Client: Here is the target, a bacterial MarR family transcriptional regulator: MEIDKVSLLILSILQESNATRPGTGMTLREIANEVNLSADRTYALITVSRKVWAMRDMGYVTSKLKTNKADMFYISAKGKEIREVLLSEE

And here is the starting nanobody, numbered sequentially along its chain: QVQLQESGGGLVQTGGSLRLSCKASGRYIYNRSLAWSRQAPGKQREFVASIGSIGGRTYYSGSVKGRFTVSRDNAKETVYLQMNDLKPEDSAVYYCAAAKRSGVLTSLSEFDYWGRGTQVTVSS

The predicted pose of the binder on its target:
């Protein structure tokens, strides 16, 4: 399974922003804003969103709908594990 | 294959300024916390400054806070240390470091990869 550099950055954003539990998630727009502050170039919201959705499908990210708000995303235990593995590579 | 290469060291007068650069490459490098440390002759290596991977968050040792600024440019894969108001006690070999973690880190033990260093000498 392949995790690209922007997808790993998204996992790091969720971890460092404490988006690690159902009550502490981030919206797609918040995630994209943080990506664009930290990445090597600017990515469109839809591009970032598709990566978040793909990671949710793979079990690395979980979402919870807040009442009257956009979905909130947070990193799962599986997402934390793959992130640690990838960051440990030389 | 994390690789760290410092540059920009040299001789500078007291009160002067110097900007160090560190080319920091490797898979996922912009997901890693980066830092600067220094070691003067006969002393232990000491923490200088760190910068997290996210949002430009930084941390400085007390001895350099207000005089030194750490920054990173992920497009150029480079971390910088701007050193202003330099003092003789700032003379040291300065080392760039990278961590397996991505947060703002405050201890040398949290950094896993180290460069070869660049000499900074501050004269009276």
């Amino acid at each position: 399974m392949e995790i690209d550099k922007v997808s790993l950055l998204i996992l790091s954003i969720l971890q460092e922003s404490n988006a690690t539990r159902p009550g502490t998630g981030m919206t797609l727009r918040e995630i994209a804003n943080e990506v664009n502050l930290s990445a090597d170039r600017t990515y469109a919201l839809i591009t970032v969103s598709r990566k978040v959705w793909a990671m949710r499908d793979m079990g690395y990210v979980t979402s919870k709908l807040k009442t009257n708000k956009a979905d909130m995303f947070y990193i799962s235990a599986k997402g934390k594990e793959i992130r640690e593995v990838l960051l440990s590579e030389e | 294959q994390v690789q760290l290469q410092e540059s920009g060291g040299g001789l500078v007068q007291t009160g002067g300024s110097l900007r160090l650069s560190c080319k920091a490459s490797g898979r996922y490098i912009y997901n890693r916390s980066l830092a600067w440390s220094r070691q003067a002759p006969g002393k232990q290596r000491e923490f200088v400054a760190s910068i997290g991977s996210i949002g430009g968050r930084t941390y400085y040792s007390g001895s350099v806070k207000g005089r030194f600024t750490v920054s990173r440019d992920n497009a150029k894969e480079t971390v910088y240390l701007q050193m202003n108001d330099l003092k003789p006690e700032d003379s040291a070999v300065y080392y760039c470091a990278a961590a397996k973690r991505s947060g703002v880190l405050t201890s040398l033990s949290e950094f896993d990869y180290w460069g070869r260093g660049t000499q900074v000498t501050v004269s009276s």

What does the site look like?

Consultant: It is mostly helical. The target offers hydrophobic side chains such as L8, L9, L86 and L87, acidic ones such as E16 and E89, and a helix-to-loop stretch around S38. The nanobody meets it mainly through its three CDR loops. Every structure and binding outcome here is a computed prediction, not a measurement.

Client: What happens with S53N in CDR2 plus K100F and S102L in CDR3?

Consultant: Predicted binding is weaker. In the parent, meaning the best design so far, S53 makes a backbone hydrogen bond to the target's S38, K100 rests on its S88, and S102 hydrogen-bonds to its E16 and R83. The variant has no reliable pose, and the mutations cannot be judged separately.

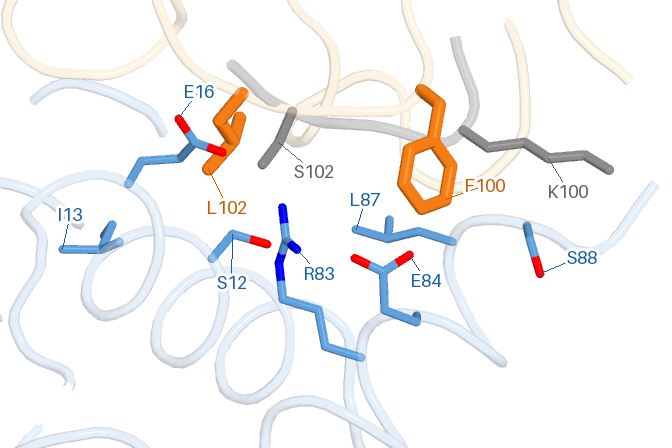
S102L and K100F near the target's E16, R83 and S88, with old side chains gray, new ones orange and target residues blue. These views use one predicted model apiece and draw its polar contacts as dashes; some don't hold up in repeat predictions, and the text doesn't count them.

Client: What about S53R alone?

Consultant: It is a poorer predicted binder. Arginine may be too bulky where the binder's backbone approaches the target's S38, though the pose is too uncertain to confirm that.

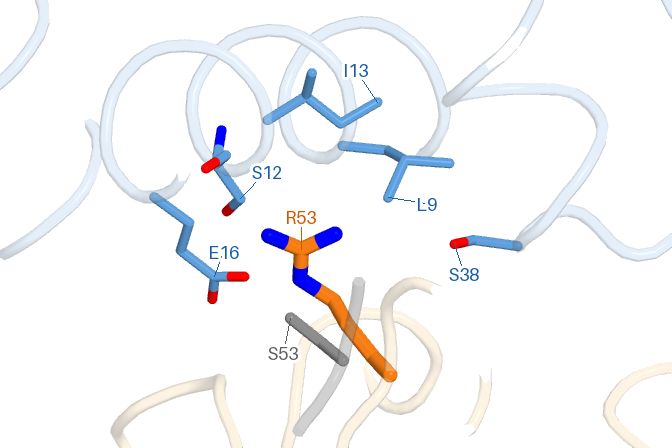
S53R with the target's I13, E16 and S38.

Client: And S102M?

Consultant: The modelled interaction gets weaker, with no dependable placement. Methionine lacks serine's hydroxyl, so it probably suits the target's charged E16 and R83 less well.

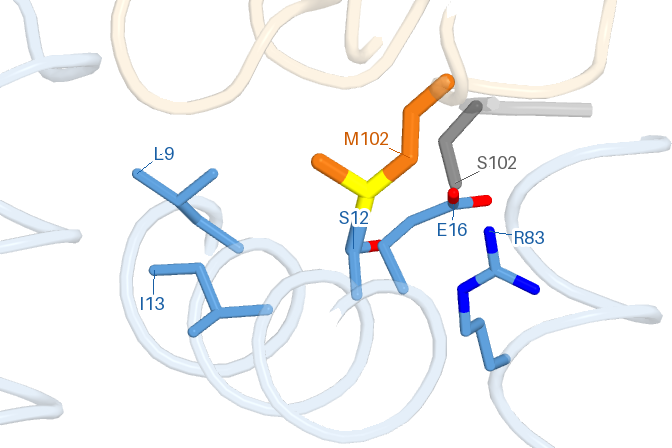
S102M beside the target's S12, E16 and R83.

Client: How do Y28R and Y30R in CDR1 fare with Y113W in CDR3?

Consultant: Together they are predicted to diminish binding. The parent's Y28 lies against the target's K5, L8 and L86, and Y30 against K5, L9 and D40, while Y113 only grazes the target. Arginines may be ill suited to leucines and a lysine, but the unsettled pose leaves the cause open.

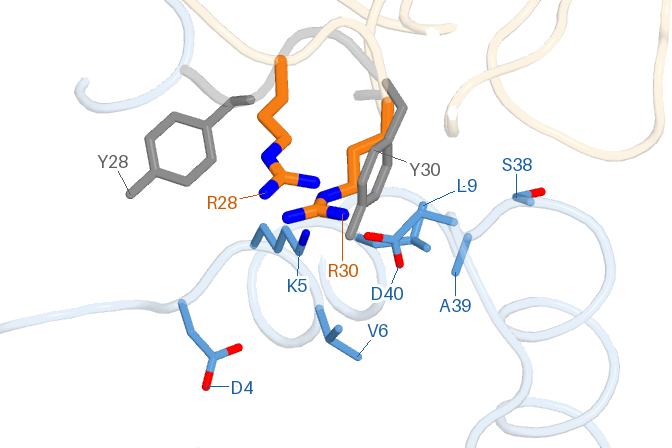
Y28R and Y30R, overlaid on the parent's pose, near the target's K5, L9 and D40.

Client: What does S102T do?

Consultant: It is predicted to boost binding. Threonine keeps the hydrogen bonds to the target's E16 and R83 and adds contact with L87. Retaining a hydroxyl while gaining a methyl group seems to outweigh losses elsewhere, including the bond from the binder's N31 to the target's S12. This variant becomes the parent.

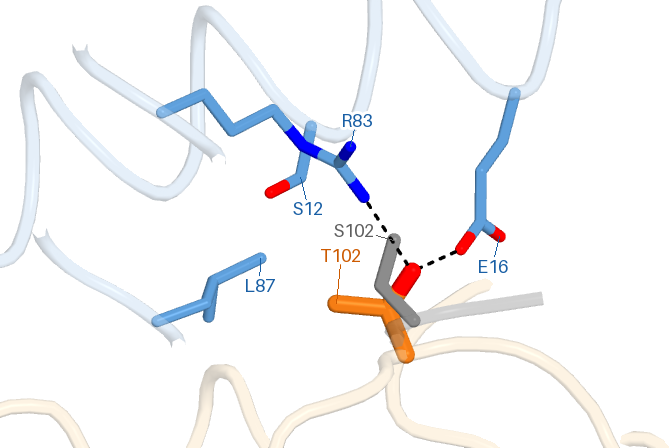
S102T among the target's E16, R83 and L87.

Client: How about Y30T, N31E and Y113W together?

Consultant: That makes a poorer predicted binder. In the parent, Y30 covers the target's K5, L9, A39 and D40, N31 bonds to the backbone of K5 and L9, and Y113 bonds to that of E89. Glutamate cannot donate hydrogen bonds as asparagine does, which may matter, but no trustworthy pose emerges.

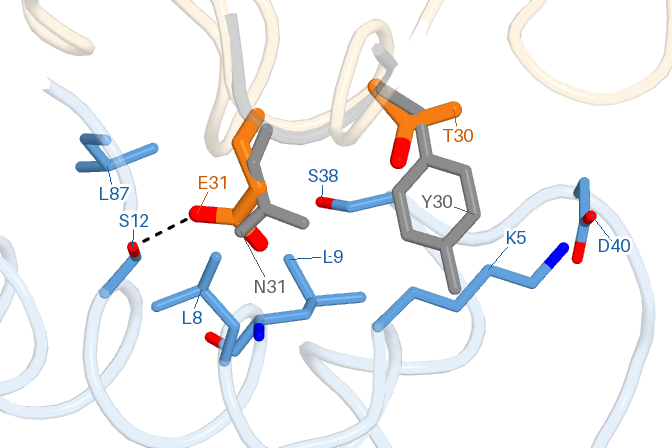
N31E and Y30T near the target's K5, L8, L9 and D40.

Client: And Y30F and N31D, with E110D in CDR3?

Consultant: Predicted binding is much weaker, and the placement is uncertain. The binder's E110 has no lasting target contact, so suspicion falls on CDR1. Aspartate would put a charge beside the target's L8 and L9, although this variant does not isolate that effect.

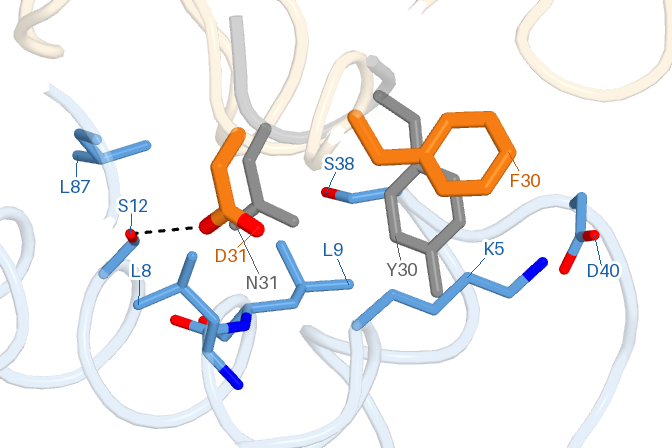
N31D and Y30F with the target's K5, L8, L9 and D40.

Client: What comes of Y28W in CDR1 with S53A and I54G in CDR2?

Consultant: The modelled interaction gets stronger. W28 gives up tyrosine's bond to the target's I3 backbone but spreads over D4, K5, L8 and L86. A53, like the serine before it, hardly reaches the target, and G54 abandons isoleucine's contacts with S12, I13 and E16 to skim S38 and A39.

The pose shifts. The binder's R57 gains a salt bridge to the target's E34 and contact with L37, while Y30 leaves the target's L9 and A39 and bonds to D40. A broader ring and a slimmer CDR2 may let the nanobody seat differently, but the credit belongs to the set. All three mutations carry forward.

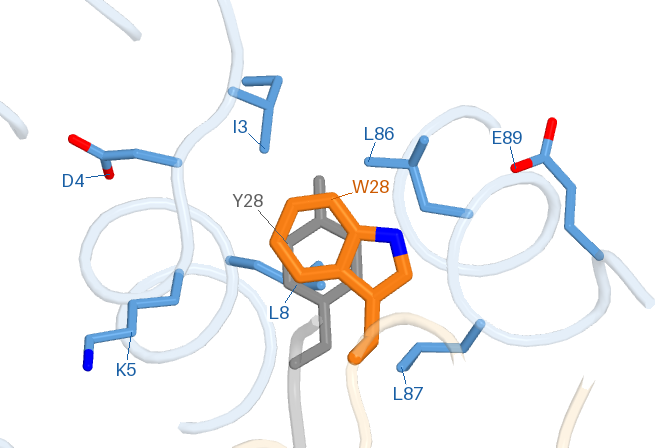
Y28W with the target's D4, K5, L8 and L86.

Client: What if G54A follows?

Consultant: Predicted binding is weaker. Alanine gains contact with the target's I13 and a backbone bond to E16, but the binder's R57 leaves the target's L37, and T102 loses its backbone bond to E16. Even a methyl group may push the loops away from their preferred seating.

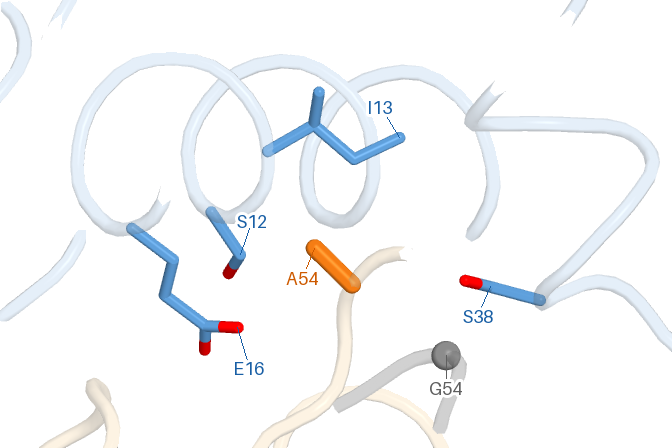
G54A near the target's I13, E16 and S38, with the parent overlaid on the variant's pose.

Client: What about G103R in CDR3?

Consultant: Predicted binding is essentially unchanged. Arginine keeps glycine's backbone bond to the target's E16 and leans on that residue without forming a salt bridge. The binder's T102 trades a hydrogen bond to E16 for one to the target's S12. The parent keeps G103.

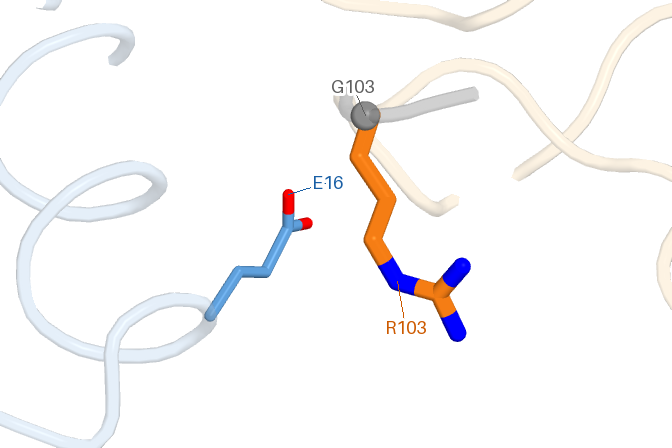
G103R beside the target's E16.

Client: And G56K in CDR2?

Consultant: This is a better predicted binder. Glycine only brushes the target's L37, whereas lysine lies against it and hydrogen-bonds to the N36 backbone. A long hydrocarbon stem with an amine tip suits both jobs, apparently outweighing the binder's Y30 and N31 losing contact with the target's D40 and L8. K56 joins the parent.

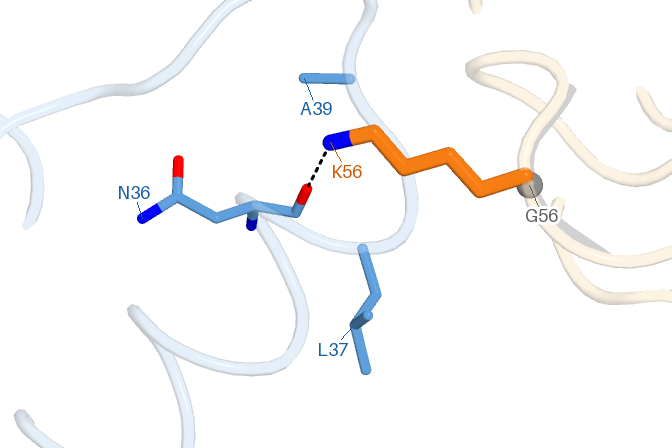
G56K with the target's N36 and L37.

Client: How does K56V compare?

Consultant: It is predicted to diminish binding. Valine still touches the target's L37 but loses the bond to N36, suggesting that lysine's reach and polar tip matter.

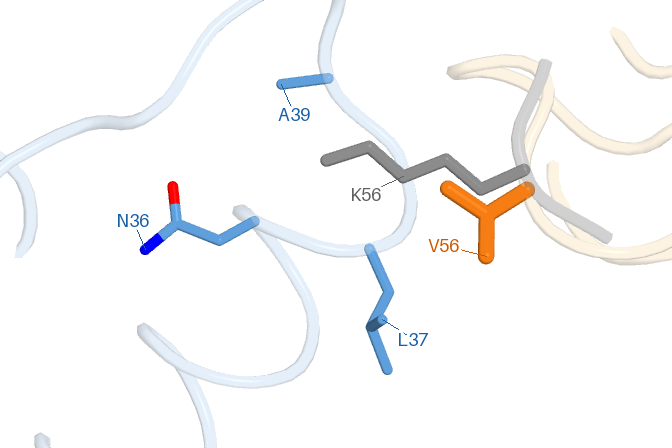
K56V next to the target's N36 and L37.

Client: What do K100Q, T102S and G103N do together in CDR3?

Consultant: The modelled interaction gets weaker. Q100 keeps lysine's bonds to the target's R83 and S88 but loses the salt bridge to E84. S102 bonds to E16 yet lacks the packing threonine has in this parent, against L9 and S12. N103 preserves the backbone bond to E16. The missing charge and the missing methyl are both plausible causes.

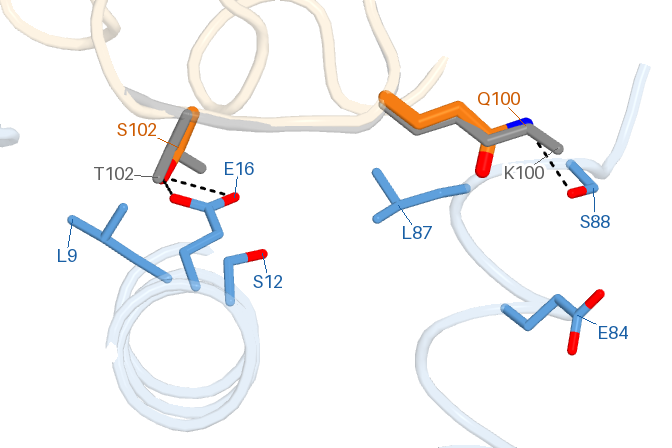
K100Q and T102S with the target's L9, S12, E16, E84 and S88.

Client: What about R32Y in CDR1?

Consultant: It is a far poorer predicted binder. Like arginine, tyrosine rests on the target's L87 and bonds to its backbone, so the contacts do not explain the drop. Perhaps the positive charge matters near the target's acidic C-terminal end.

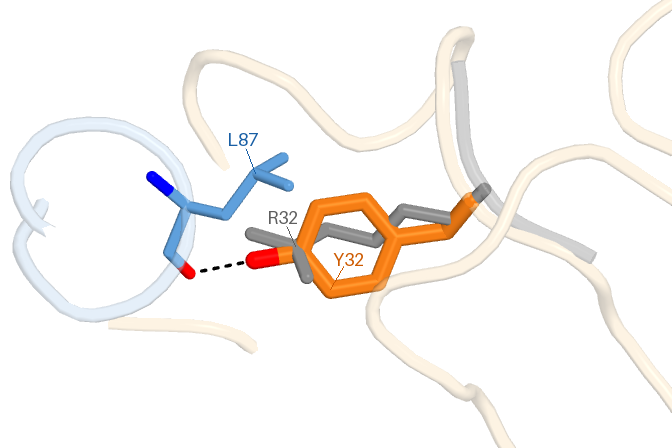
R32Y beside the target's L87.

Client: And G54N?

Consultant: Predicted binding is much weaker. In this parent, G54 forms a backbone-to-backbone hydrogen bond with the target's S38. The variant has no reliable pose, but together with alanine it suggests that this close approach favors glycine's small size or flexibility.

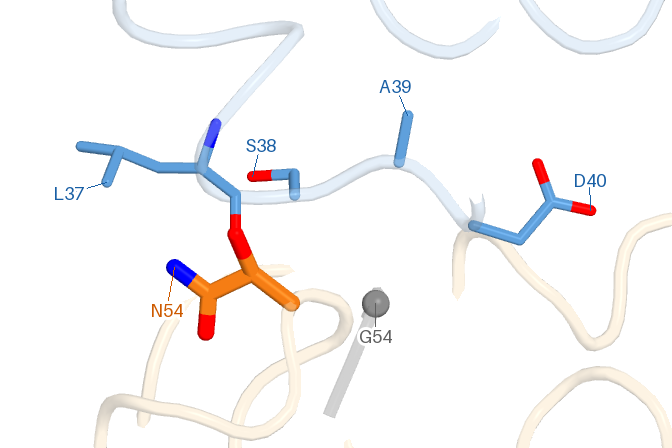
G54N near the target's L37, S38 and A39.

Client: How do Y30D, N31D and R57I fare?

Consultant: They are predicted to diminish binding sharply, and the pose is unresolved. The parent's Y30 only grazes the target's K5, but N31 bonds to the K5 backbone and R57 pairs with E34. Neither replacement can make those bonds, and the added negative charge may also hurt. Their separate shares are unknown.

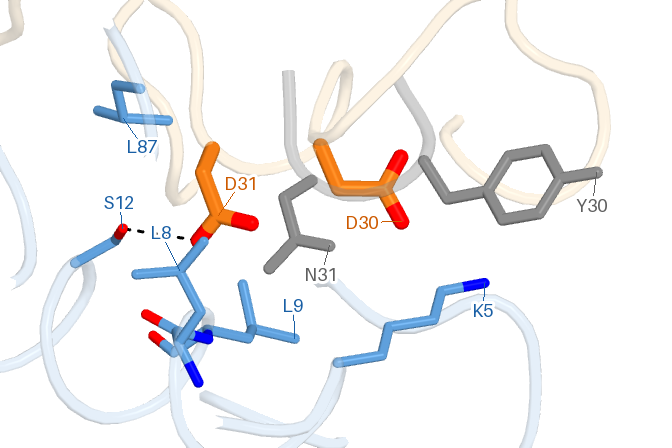
N31D and Y30D near the target's K5, L8 and L9.

Client: What does R32F do?

Consultant: The modelled interaction gets weaker. Phenylalanine stays against the target's L87 without bonding to its backbone, and the binder's R27 loses its salt bridge to the target's E89. Both aromatic replacements remove a positive charge, though the contacts leave unexplained why tyrosine fares worse.

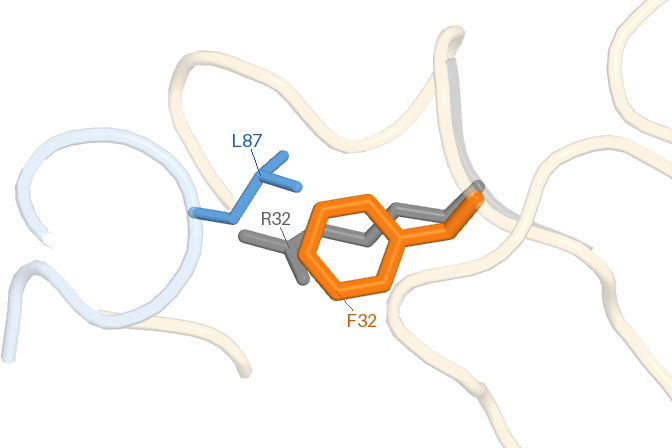
R32F with the target's L87.

Client: And R57D in CDR2?

Consultant: Predicted binding is far weaker. Arginine pairs with the target's E34 and lies along L37, whereas aspartate holds no lasting contact. It is probably too short for the leucine and repelled by the glutamate.

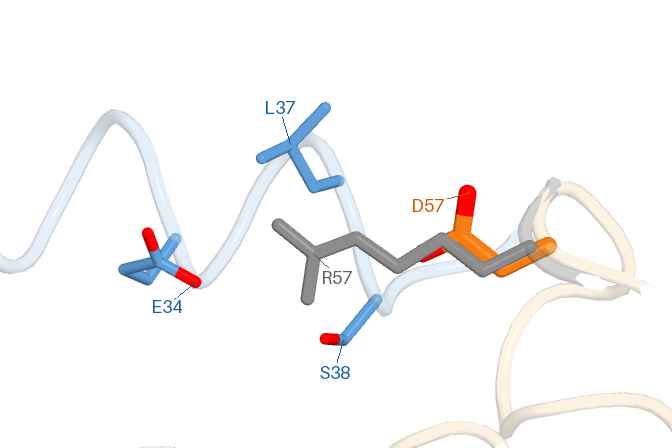
R57D with the target's E34, L37 and S38.

Client: What about K100E?

Consultant: That gives a much poorer predicted binder. The parent's lysine forms a salt bridge with the target's E84 and also engages R83, L87 and S88. Glutamate would set like charges together, a likely explanation, though the variant cannot be placed with confidence.

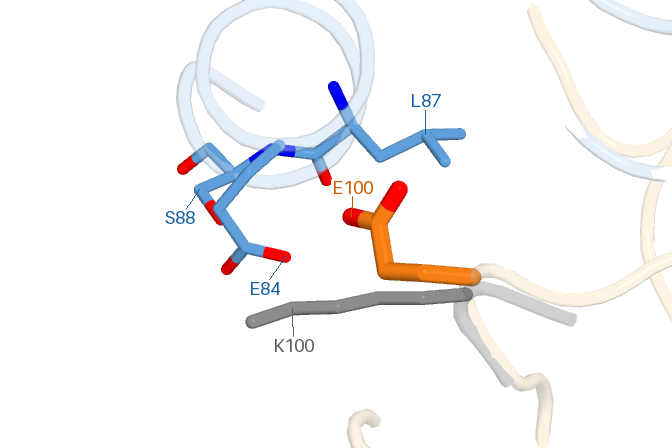
K100E, overlaid on the parent's pose, near the target's E84, L87 and S88.

Client: Which design is best overall?

Consultant: The one carrying Y28W, S53A, I54G, G56K and S102T. It is a far better predicted binder than the start, with a confidently modelled interface. Its sequence is: QVQLQESGGGLVQTGGSLRLSCKASGRWIYNRSLAWSRQAPGKQREFVASIGAGGKRTYYSGSVKGRFTVSRDNAKETVYLQMNDLKPEDSAVYYCAAAKRTGVLTSLSEFDYWGRGTQVTVSS

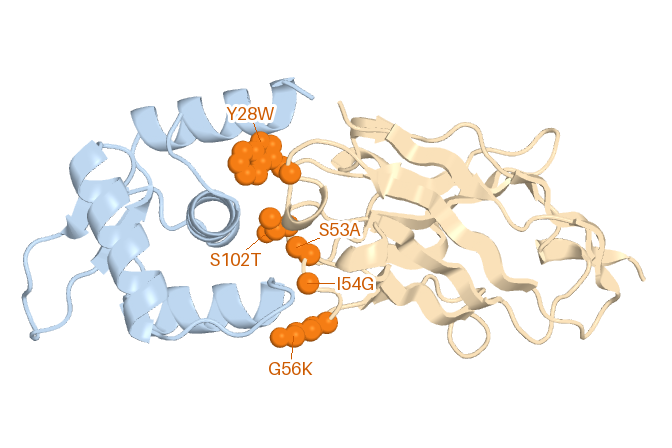
The whole final complex, with the target pale blue, the binder pale orange and side chains that differ from the start as orange spheres.

Client: So what does this target want from a binder?

Consultant: The predictions favor positive side chains facing its acidic residues: the binder's R57 at the target's E34, K100 at E84, and R27 at E89, though R27 is never varied. They also favor R32 against the target's L87, and the long, polar-tipped K56 across L37 to the N36 backbone.

Close to the target, small residues do best. Glycine at binder position 54 meets the target's S38 backbone, and threonine at 102 fits against L9 and S12 while its backbone bonds to E16. Position 103 also binds E16 through its backbone and tolerates arginine. In CDR1, the favored design has a large aromatic at 28 over the target's K5, L8 and L86, and a neutral hydrogen-bond donor at 31, although both are changed only alongside other mutations.

The predictions argue against acidic residues at binder positions 57 and 100, and less certainly at 31. They also disfavor aromatics at 32, arginine at 53, a side chain at 54, valine in place of lysine at 56, and long hydrophobic residues at 102.